The target is a bacterial DUF192 domain-containing protein.

Target sequence: MNYRQSHYWVALSLGLAALAFGPVSAADRAQISVGPATFQVEMAQTDDERGRGLMFRREMPADQGMLFVQPVGPAMFWMKNTYIPLDLLYFDADGRLLQIQASAPPCATPHCPIYASAADNVRYILEINGGEAARRGIQPGDRLQLP

Starting nanobody binder, numbered sequentially like the target: QVQLVESGGGLVQPGGSLRLSCAASGSTGSPILMGWYRQAPGKQRELVAHIDINGITNYADSVKGRFTISRDNAKNTVYLQMNSLKPEDTAVYYCNEYTVSPDFLDGRHLYAIRSWGQGTQVTVSS

Folding the sequences together gives this model.
């Protein structure tokens, strides 16, 4: 009778479904610096990771952020589905800070403002809590250092 | 290929006005964002104003209340009305446009192609 073997294998497959959860853990963050400032960042390197960004986060520790990596070119973002204000810091491929968009406000409406880089040579974008760049004295020309 | 042509630059006295125009040709649809940047000698190119396809505008602090950006989506044309001009506004003014694949419009990162015009000189001098 074959249905008893099917019950046994179905029970084993149900046991594996309990492993699917969890957002980013501390082990998934890298330490970076911008001048004298340090941050623990999640990396956004795929289309899906960059698309998600920091959407839906209700808070973020002042020493944390997200580092976006893109093909060298202009950078363009909006604050769609983003509930916390963010500073957007644009860097070239050598890690030189080109531009800061300070304190971009949350946006939960259908039409969000667009924030575009002035330069065409952006490689990295750092997102941190709104106001942290000013608080830490980060200025254009400061260097991003990766591990 | 997209071609952007600026017009309306020139010499004007302080307090005067100019209206810049920029027409885009070769686009396959309406750009999501059009704008004006400027570059003075020895300085980096900086944002003046941009306007998205829904009419949301953004202005540099130095031009707020004096400059007005507008667009005609049917003609893929962007305009910059510049009033109360100051010597500090002297620069080459570049228009640009951005297009984004619809696949990225639900995300935070807008993968965009940006096109620049050749620029038009604005000189504010007494």
């Amino acid at each position: 009778m074959n249905y008893r073997q099917s019950h046994y294998w179905v029970a084993l497959s149900l046991g594996l479904a309990a492993l699917a959860f969890g957002p980013v853990s501390a082990a998934d963050r890298a330490q970076i610096s911008v001048g004298p400032a340090t941050f623990q960042v999640e990396m956004a390197q795929t289309d899906d990771e960059r698309g998600r960004g920091l959407m839906f986060r209700r808070e973020m520790p002042a020493d944390q952020g997200m580092l976006f990596v893109q093909p060298v070119g202009p950078a363009m973002f909006w604050m769609k589905n983003t509930y916390i204000p963010l500073d957007l810091l644009y860097f070239d491929a050598d890690g030189r800070l080109l531009q800061i968009q300070a304190s971009a406000p949350p946006c939960a409406t259908p039409h969000c403002p667009i924030y575009a880089s002035a330069a065409d040579n952006v490689r990295y974008i750092l997102e941190i809590n709104g106001g942290e760049a000013a608080r830490r004295g980060i200025q254009p020309g400061d260097r991003l250092q990766l591990p | 290929q997209v071609q952007l042509v600026e017009s309306g630059g020139g010499l004007v006295q302080p307090g005067g006005s100019l209206r810049l125009s920029c027409a885009a040709s070769g686009s396959t649809g309406s750009p999501i964002l059009m704008g004006w940047y400027r570059q003075a000698p020895g300085k980096q190119r900086e944002l003046v104003a941009h306007i998205d396809i829904n009419g949301i505008t953004n202005y540099a602090d130095s031009v707020k209340g004096r400059f007005t950006i507008s667009r005609d989506n049917a003609k893929n044309t962007v305009y910059l009305q510049m009033n109360s001009l100051k010597p500090e506004d002297t620069a080459v003014y570049y228009c640009n446009e951005y297009t984004v694949s619809p696949d990225f419009l639900d995300g935070r990162h807008l993968y965009a192609i940006r096109s620049w015009g050749q620029g038009t000189q604005v000189t504010v001098s007494s």

All structures here are computed, and each mutation's effect is inferred from how a model rates the interface rather than from measurement.

What happens when the starting binder receives N54T in CDR2 and R114L in CDR3?

Predicted binding is greatly reduced. Binder Arg114 forms a salt bridge with target Asp120 and hydrogen-bonds to the target backbone at Ser117, Ala118 and Ala119. Leucine, with no polar tip, keeps only the contact with target Pro74. Thr54 also loses the asparagine's hydrogen bond to target His111. The starting sequence remains the best design so far, and a mutant replaces it only by improving on it.

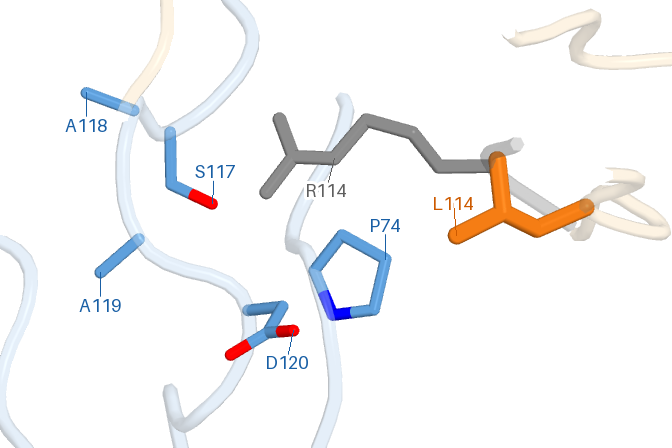
R114L near target Pro74 and Ser117 to Asp120, with the old side chain gray, the new one orange and target residues blue. Dashes in these pictures mark polar contacts in a single prediction; the text counts only contacts that most of the models share.

How does the binder respond to D106F and R108W, both in CDR3?

Predicted affinity decreases sharply, and the model cannot place the mutant reliably. Binder Asp106 only grazes the target, but Arg108 lies against target Met55 and Met79, hydrogen-bonds to Gly51 and Trp78, and pairs with Glu127. Tryptophan cannot make that salt bridge, a plausible cause, though Phe106 may contribute.

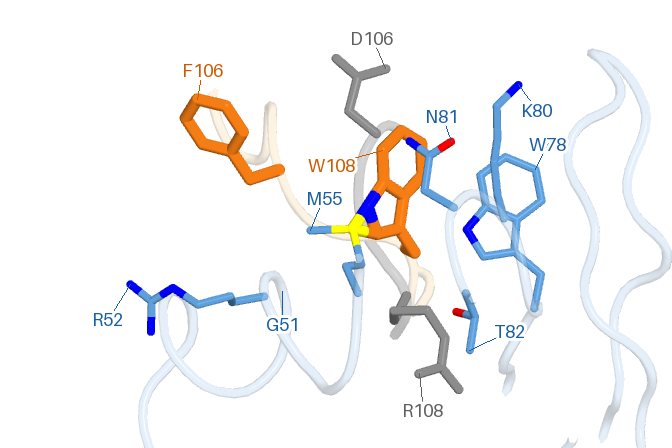
R108W and D106F with target Gly51, Met55, Trp78 and Lys80.

What do N54D and R114T do together?

They are predicted to impair binding severely. Binder Asp54 preserves the hydrogen bond to target His111, whereas Thr114 is too short to reach the target's Ser117 to Asp120 loop and carries no charge. This suggests that the arginine is the costlier loss.

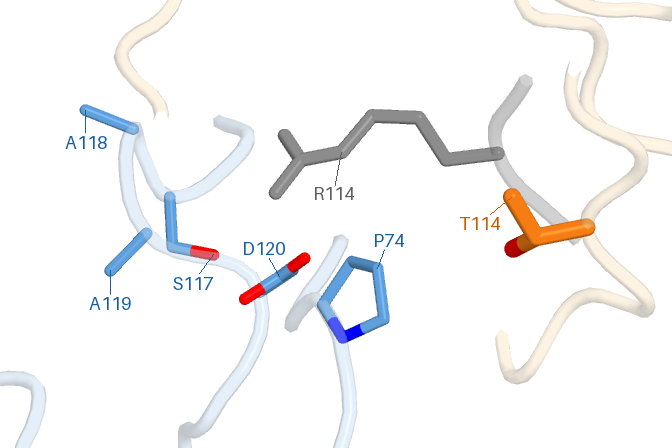
R114T beside target Pro74 and Ser117 to Asp120.

What is the effect of I32T in CDR1 with D52E in CDR2?

Predicted binding is reduced. The longer binder Glu52 reaches target Pro113 and Ile114 and hydrogen-bonds to the latter's backbone. However, Thr32 largely gives up the isoleucine's nonpolar contact with Ile114, so added contacts need not mean a net gain.

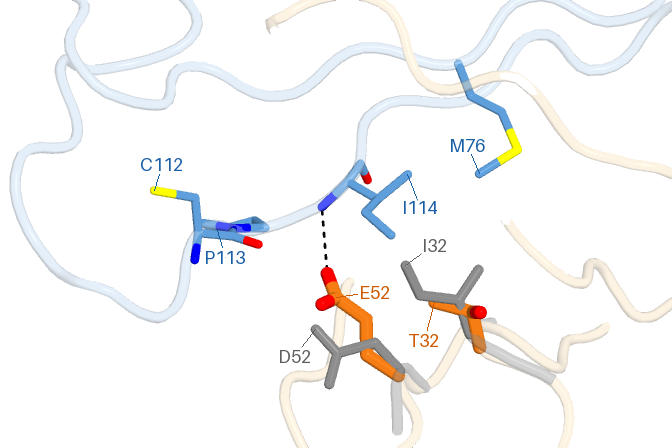
D52E and I32T near target Pro113 and Ile114.

How does a mutant with L33G in CDR1 and D106E in CDR3 fare?

Predicted affinity falls steeply, with no dependable binding position. Binder Leu33 rests against target Ile114, and glycine removes that hydrophobic side chain while loosening the backbone. This seems a bigger disturbance than lengthening Asp106, although the two are not tested separately.

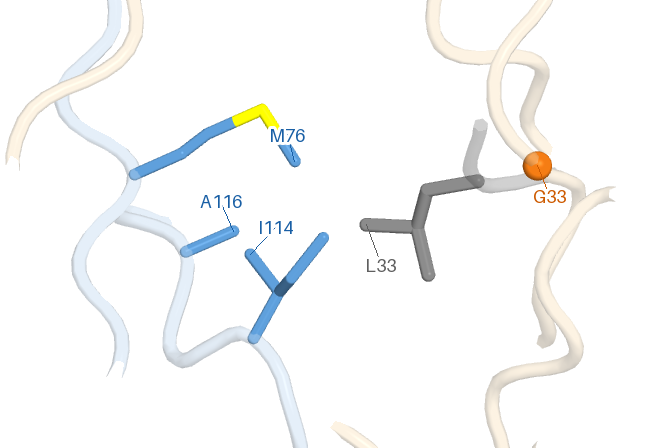
L33G with target Met76, Ile114 and Ala116.

What follows from F104D and G107S in CDR3?

The pair is predicted to impair binding. Binder Phe104 lies against target Asp47, while Asp104 finds no stable partner, perhaps because like charges repel. Ser107 keeps the glycine's backbone hydrogen bond to target Trp78 and also touches Gly51.

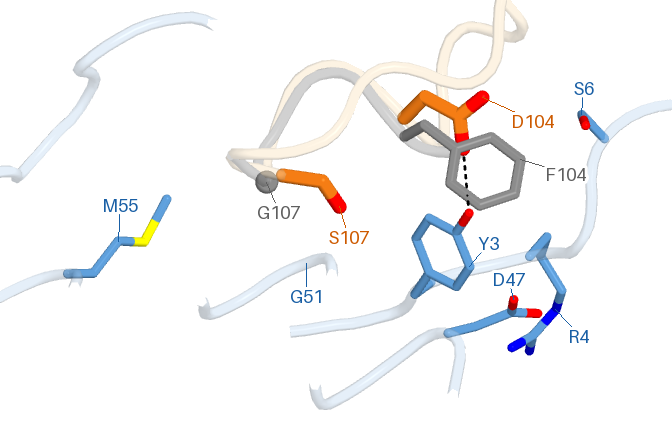
G107S and F104D near target Asp47, Gly51 and Met55.

What about Y98G and G107R, also in CDR3?

Predicted binding is much reduced. Binder Arg107 gains a salt bridge with target Asp47, but Phe104 loses its contact there. Gly98 abandons the tyrosine's packing against target Met76 and Ala116, and binder Arg114 loses part of its hold on the target backbone. The new charge pair apparently cannot compensate.

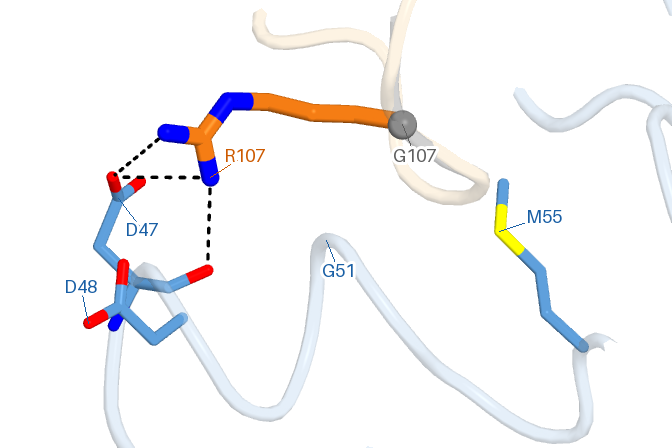
G107R with target Asp47, Asp48, Gly51 and Met55.

How do the CDR3 mutations F104W and L110I affect binding?

Predicted affinity decreases greatly. Binder Trp104 still meets target Asp47, and Ile110 keeps the leucine's contacts with target Met76, Trp78 and Ile114. Only the hydrogen bond from binder His109 to target Gln70 disappears. The contacts hardly explain so large a drop, though a bulkier ring or altered branching could strain the loop.

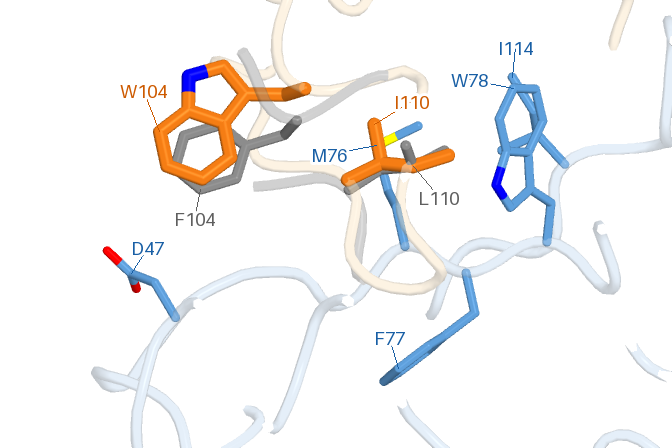
L110I and F104W with target Asp47, Met76, Trp78 and Ile114.

What results from I56T in CDR2 and H109G in CDR3?

Predicted binding is drastically reduced, and the complex becomes uncertain. Binder His109 sits against target Arg50 and Phe77 and hydrogen-bonds to Gln70, none of which glycine's missing side chain can supply. Threonine also offers less nonpolar surface where binder Ile56 meets target His111 and Pro113.

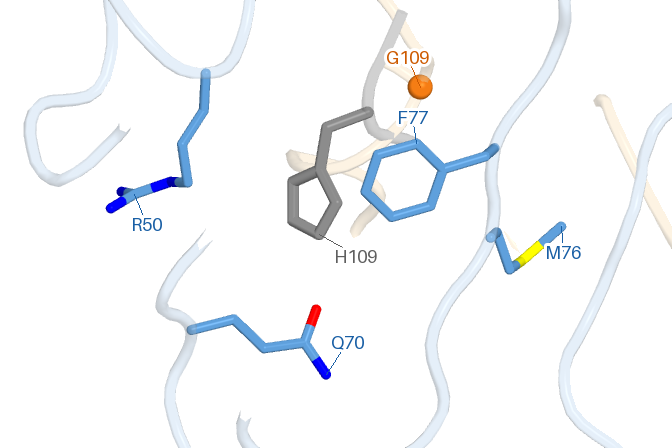
H109G near target Arg50, Gln70 and Phe77.

What happens with A112V and R114I in CDR3?

This mutant is predicted to impair binding heavily and has no trustworthy docked arrangement. Isoleucine cannot reproduce binder Arg114's polar bonds, and valine may crowd target Met76, which binder Ala112 touches.

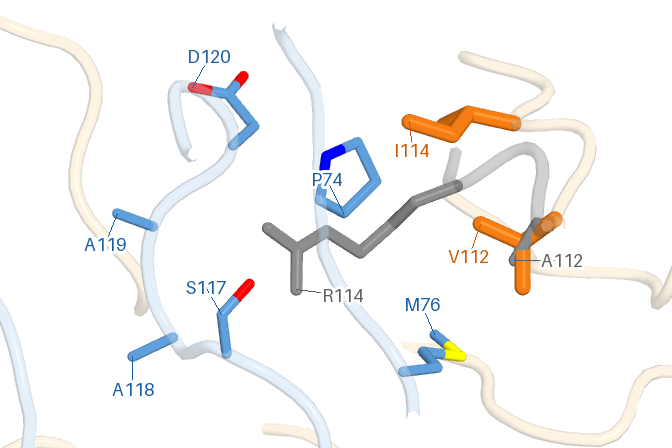
R114I and A112V with target Pro74, Met76 and Ser117 to Asp120.

How do V100T and L105P in CDR3 change the prediction?

Predicted binding is improved, and this becomes the best design so far. Binder Thr100 only brushes the target, and Pro105 loses the leucine's backbone hydrogen bond to target Lys80. Elsewhere, binder Leu33 gains target Met76, binder Tyr37 moves from target Ala118 to Pro74, and binder Gln44 hydrogen-bonds to target Asn121. The mutations' own contacts do not explain the gain, so it may come from how the loop settles.

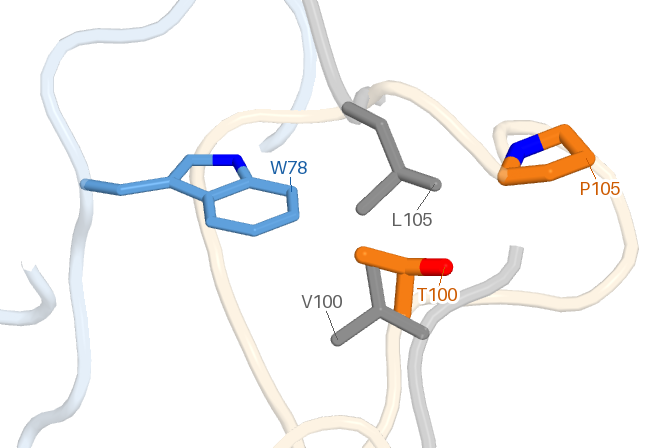
L105P and V100T near target Trp78, with the old binder laid onto the new pose.

With Thr100 and Pro105 carried forward, what do I32V and G107D do?

Predicted affinity decreases sharply, and the binder shifts position. Binder Asp107 forms a salt bridge with target Lys80 but loses the backbone hydrogen bond to Trp78. The shorter Val32 loses the contact that isoleucine makes with target Trp78 in the best design so far. Weakening the hold on this tryptophan may outweigh the salt bridge.

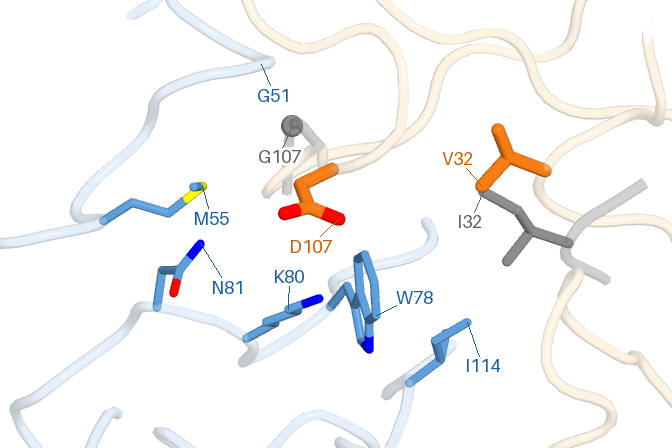
G107D and I32V with target Trp78, Lys80 and Ile114.

What is the outcome of F104L with G107R?

Predicted binding is reduced. In the best design so far, binder Phe104 spans target Asp48, Gly51 and Arg52, whereas leucine covers only Gly51. Arg107 again pairs with target Asp47, but binder Tyr111 loses its hydrogen bonds to target Asp47 and Arg50, so the arginine may be displacing useful interactions.

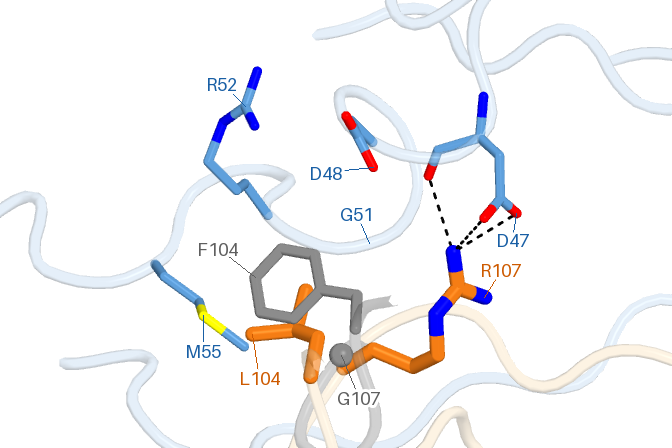
G107R and F104L with target Asp47, Asp48, Gly51 and Arg52.

How does the binder respond to S101G and F104A in CDR3?

These mutations are predicted to impair binding greatly. Neither small residue holds steady contact with the target, the binder moves, and binder Arg108 picks up a salt bridge to target Asp47. Losing the phenyl ring and adding a flexible glycine may both unsettle the loop.

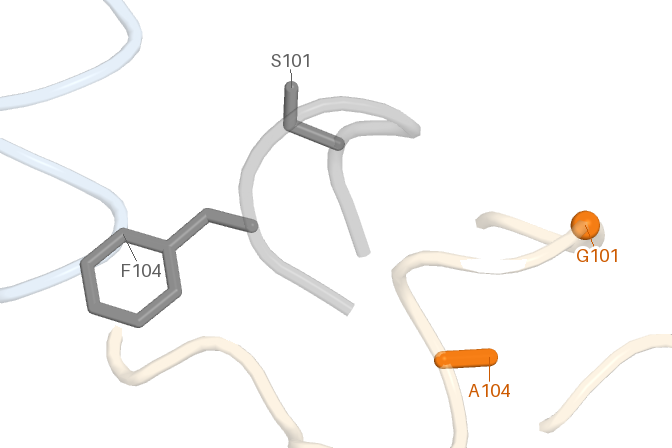
F104A and S101G, with the old binder laid onto the new pose and no target residue close enough to draw.

What do N54L in CDR2 and T100R in CDR3 bring about?

Predicted affinity drops a long way. Binder Leu54 touches target His111 but cannot hydrogen-bond to it, and binder Asp52 takes over that role. Arg100 scarcely reaches the target, while binder Asp106 loses a salt bridge to target Lys80, hinting at an indirect disturbance of CDR3.

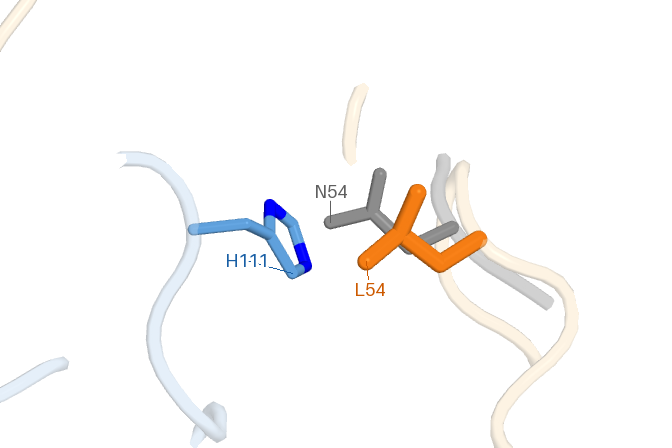
N54L beside target His111.

How does F104I fare alongside G107S?

Predicted binding is reduced. Binder Ile104 retains target Asp48 and Gly51 but misses Arg52, and Ser107 keeps the backbone bond to target Trp78. Binder Tyr111 loses its hydrogen bond to target Arg50. Phenylalanine's flat ring may suit this helical surface better, or the loop may need glycine's backbone freedom.

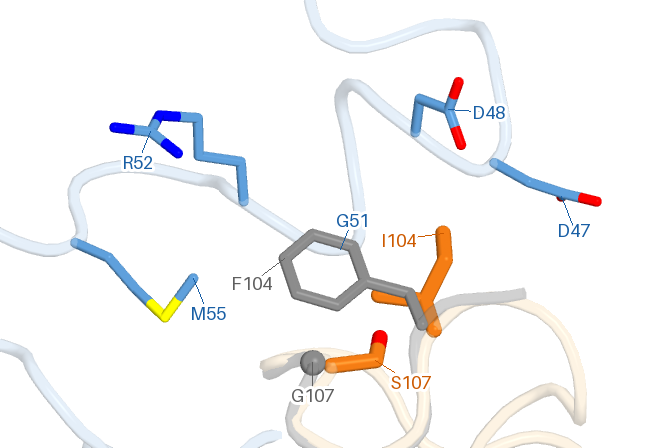
F104I and G107S with target Asp48, Gly51 and Arg52.

What happens with P105L and A112G in CDR3?

Predicted affinity increases, and both mutations are kept. Restoring binder Leu105 recovers the backbone hydrogen bond to target Lys80. Neither alanine nor glycine at 112 steadily touches the target here, so any effect is probably indirect. Binder Ile32 regains target Ile114, and binder His50 hydrogen-bonds to that residue's backbone.

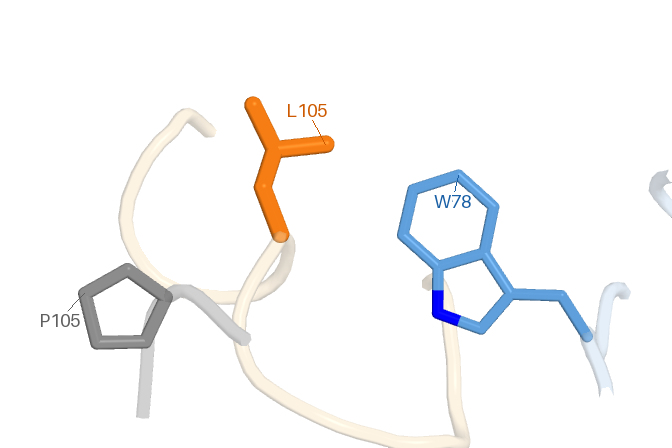
P105L near target Trp78.

This mutant is the best overall, with a confidently modelled interface and predicted binding greatly improved over the start. It differs from the start only by V100T and A112G, neither of which is tested alone.

Final sequence: QVQLVESGGGLVQPGGSLRLSCAASGSTGSPILMGWYRQAPGKQRELVAHIDINGITNYADSVKGRFTISRDNAKNTVYLQMNSLKPEDTAVYYCNEYTTSPDFLDGRHLYGIRSWGQGTQVTVSS

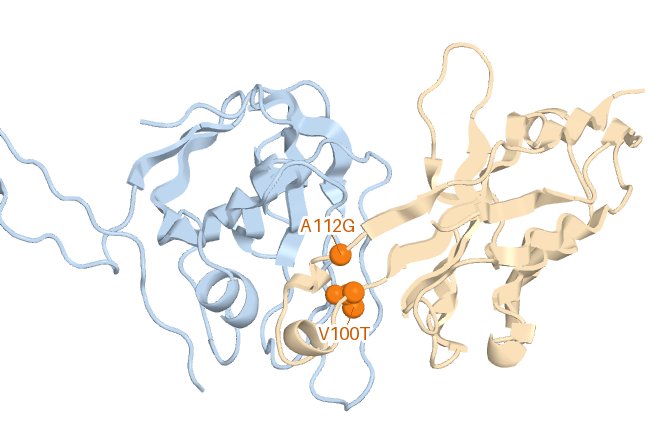
The final complex, with the target pale blue, the binder pale orange and side chains that differ from the start as orange spheres.

The predictions favor a binder whose CDR3 backbone hydrogen-bonds to target Met76, Trp78 and Lys80. They favor long, positive side chains at binder 108 and 114, with Arg108 reaching target Glu127 and Arg114 gripping the loop that ends at Asp120. Binder His109 provides a polar ring by target Arg50, Gln70 and Phe77, and Asn54 provides a hydrogen bond to target His111. Hydrophobic binder residues Ile32, Leu33, Tyr98 and Leu110 cover the target patch of Pro74, Met76, Trp78 and Ile114.

Because every mutant carries a pair of mutations, single-position preferences remain inferences. Still, the predictions favor keeping binder Phe104 and Gly107, and they disfavor replacing either arginine, trimming the hydrophobic side chains or adding charge at 107 for a new salt bridge. The predicted gains come with small residues at the margin of the interface, Thr100 and Gly112, while the main contacts stay intact.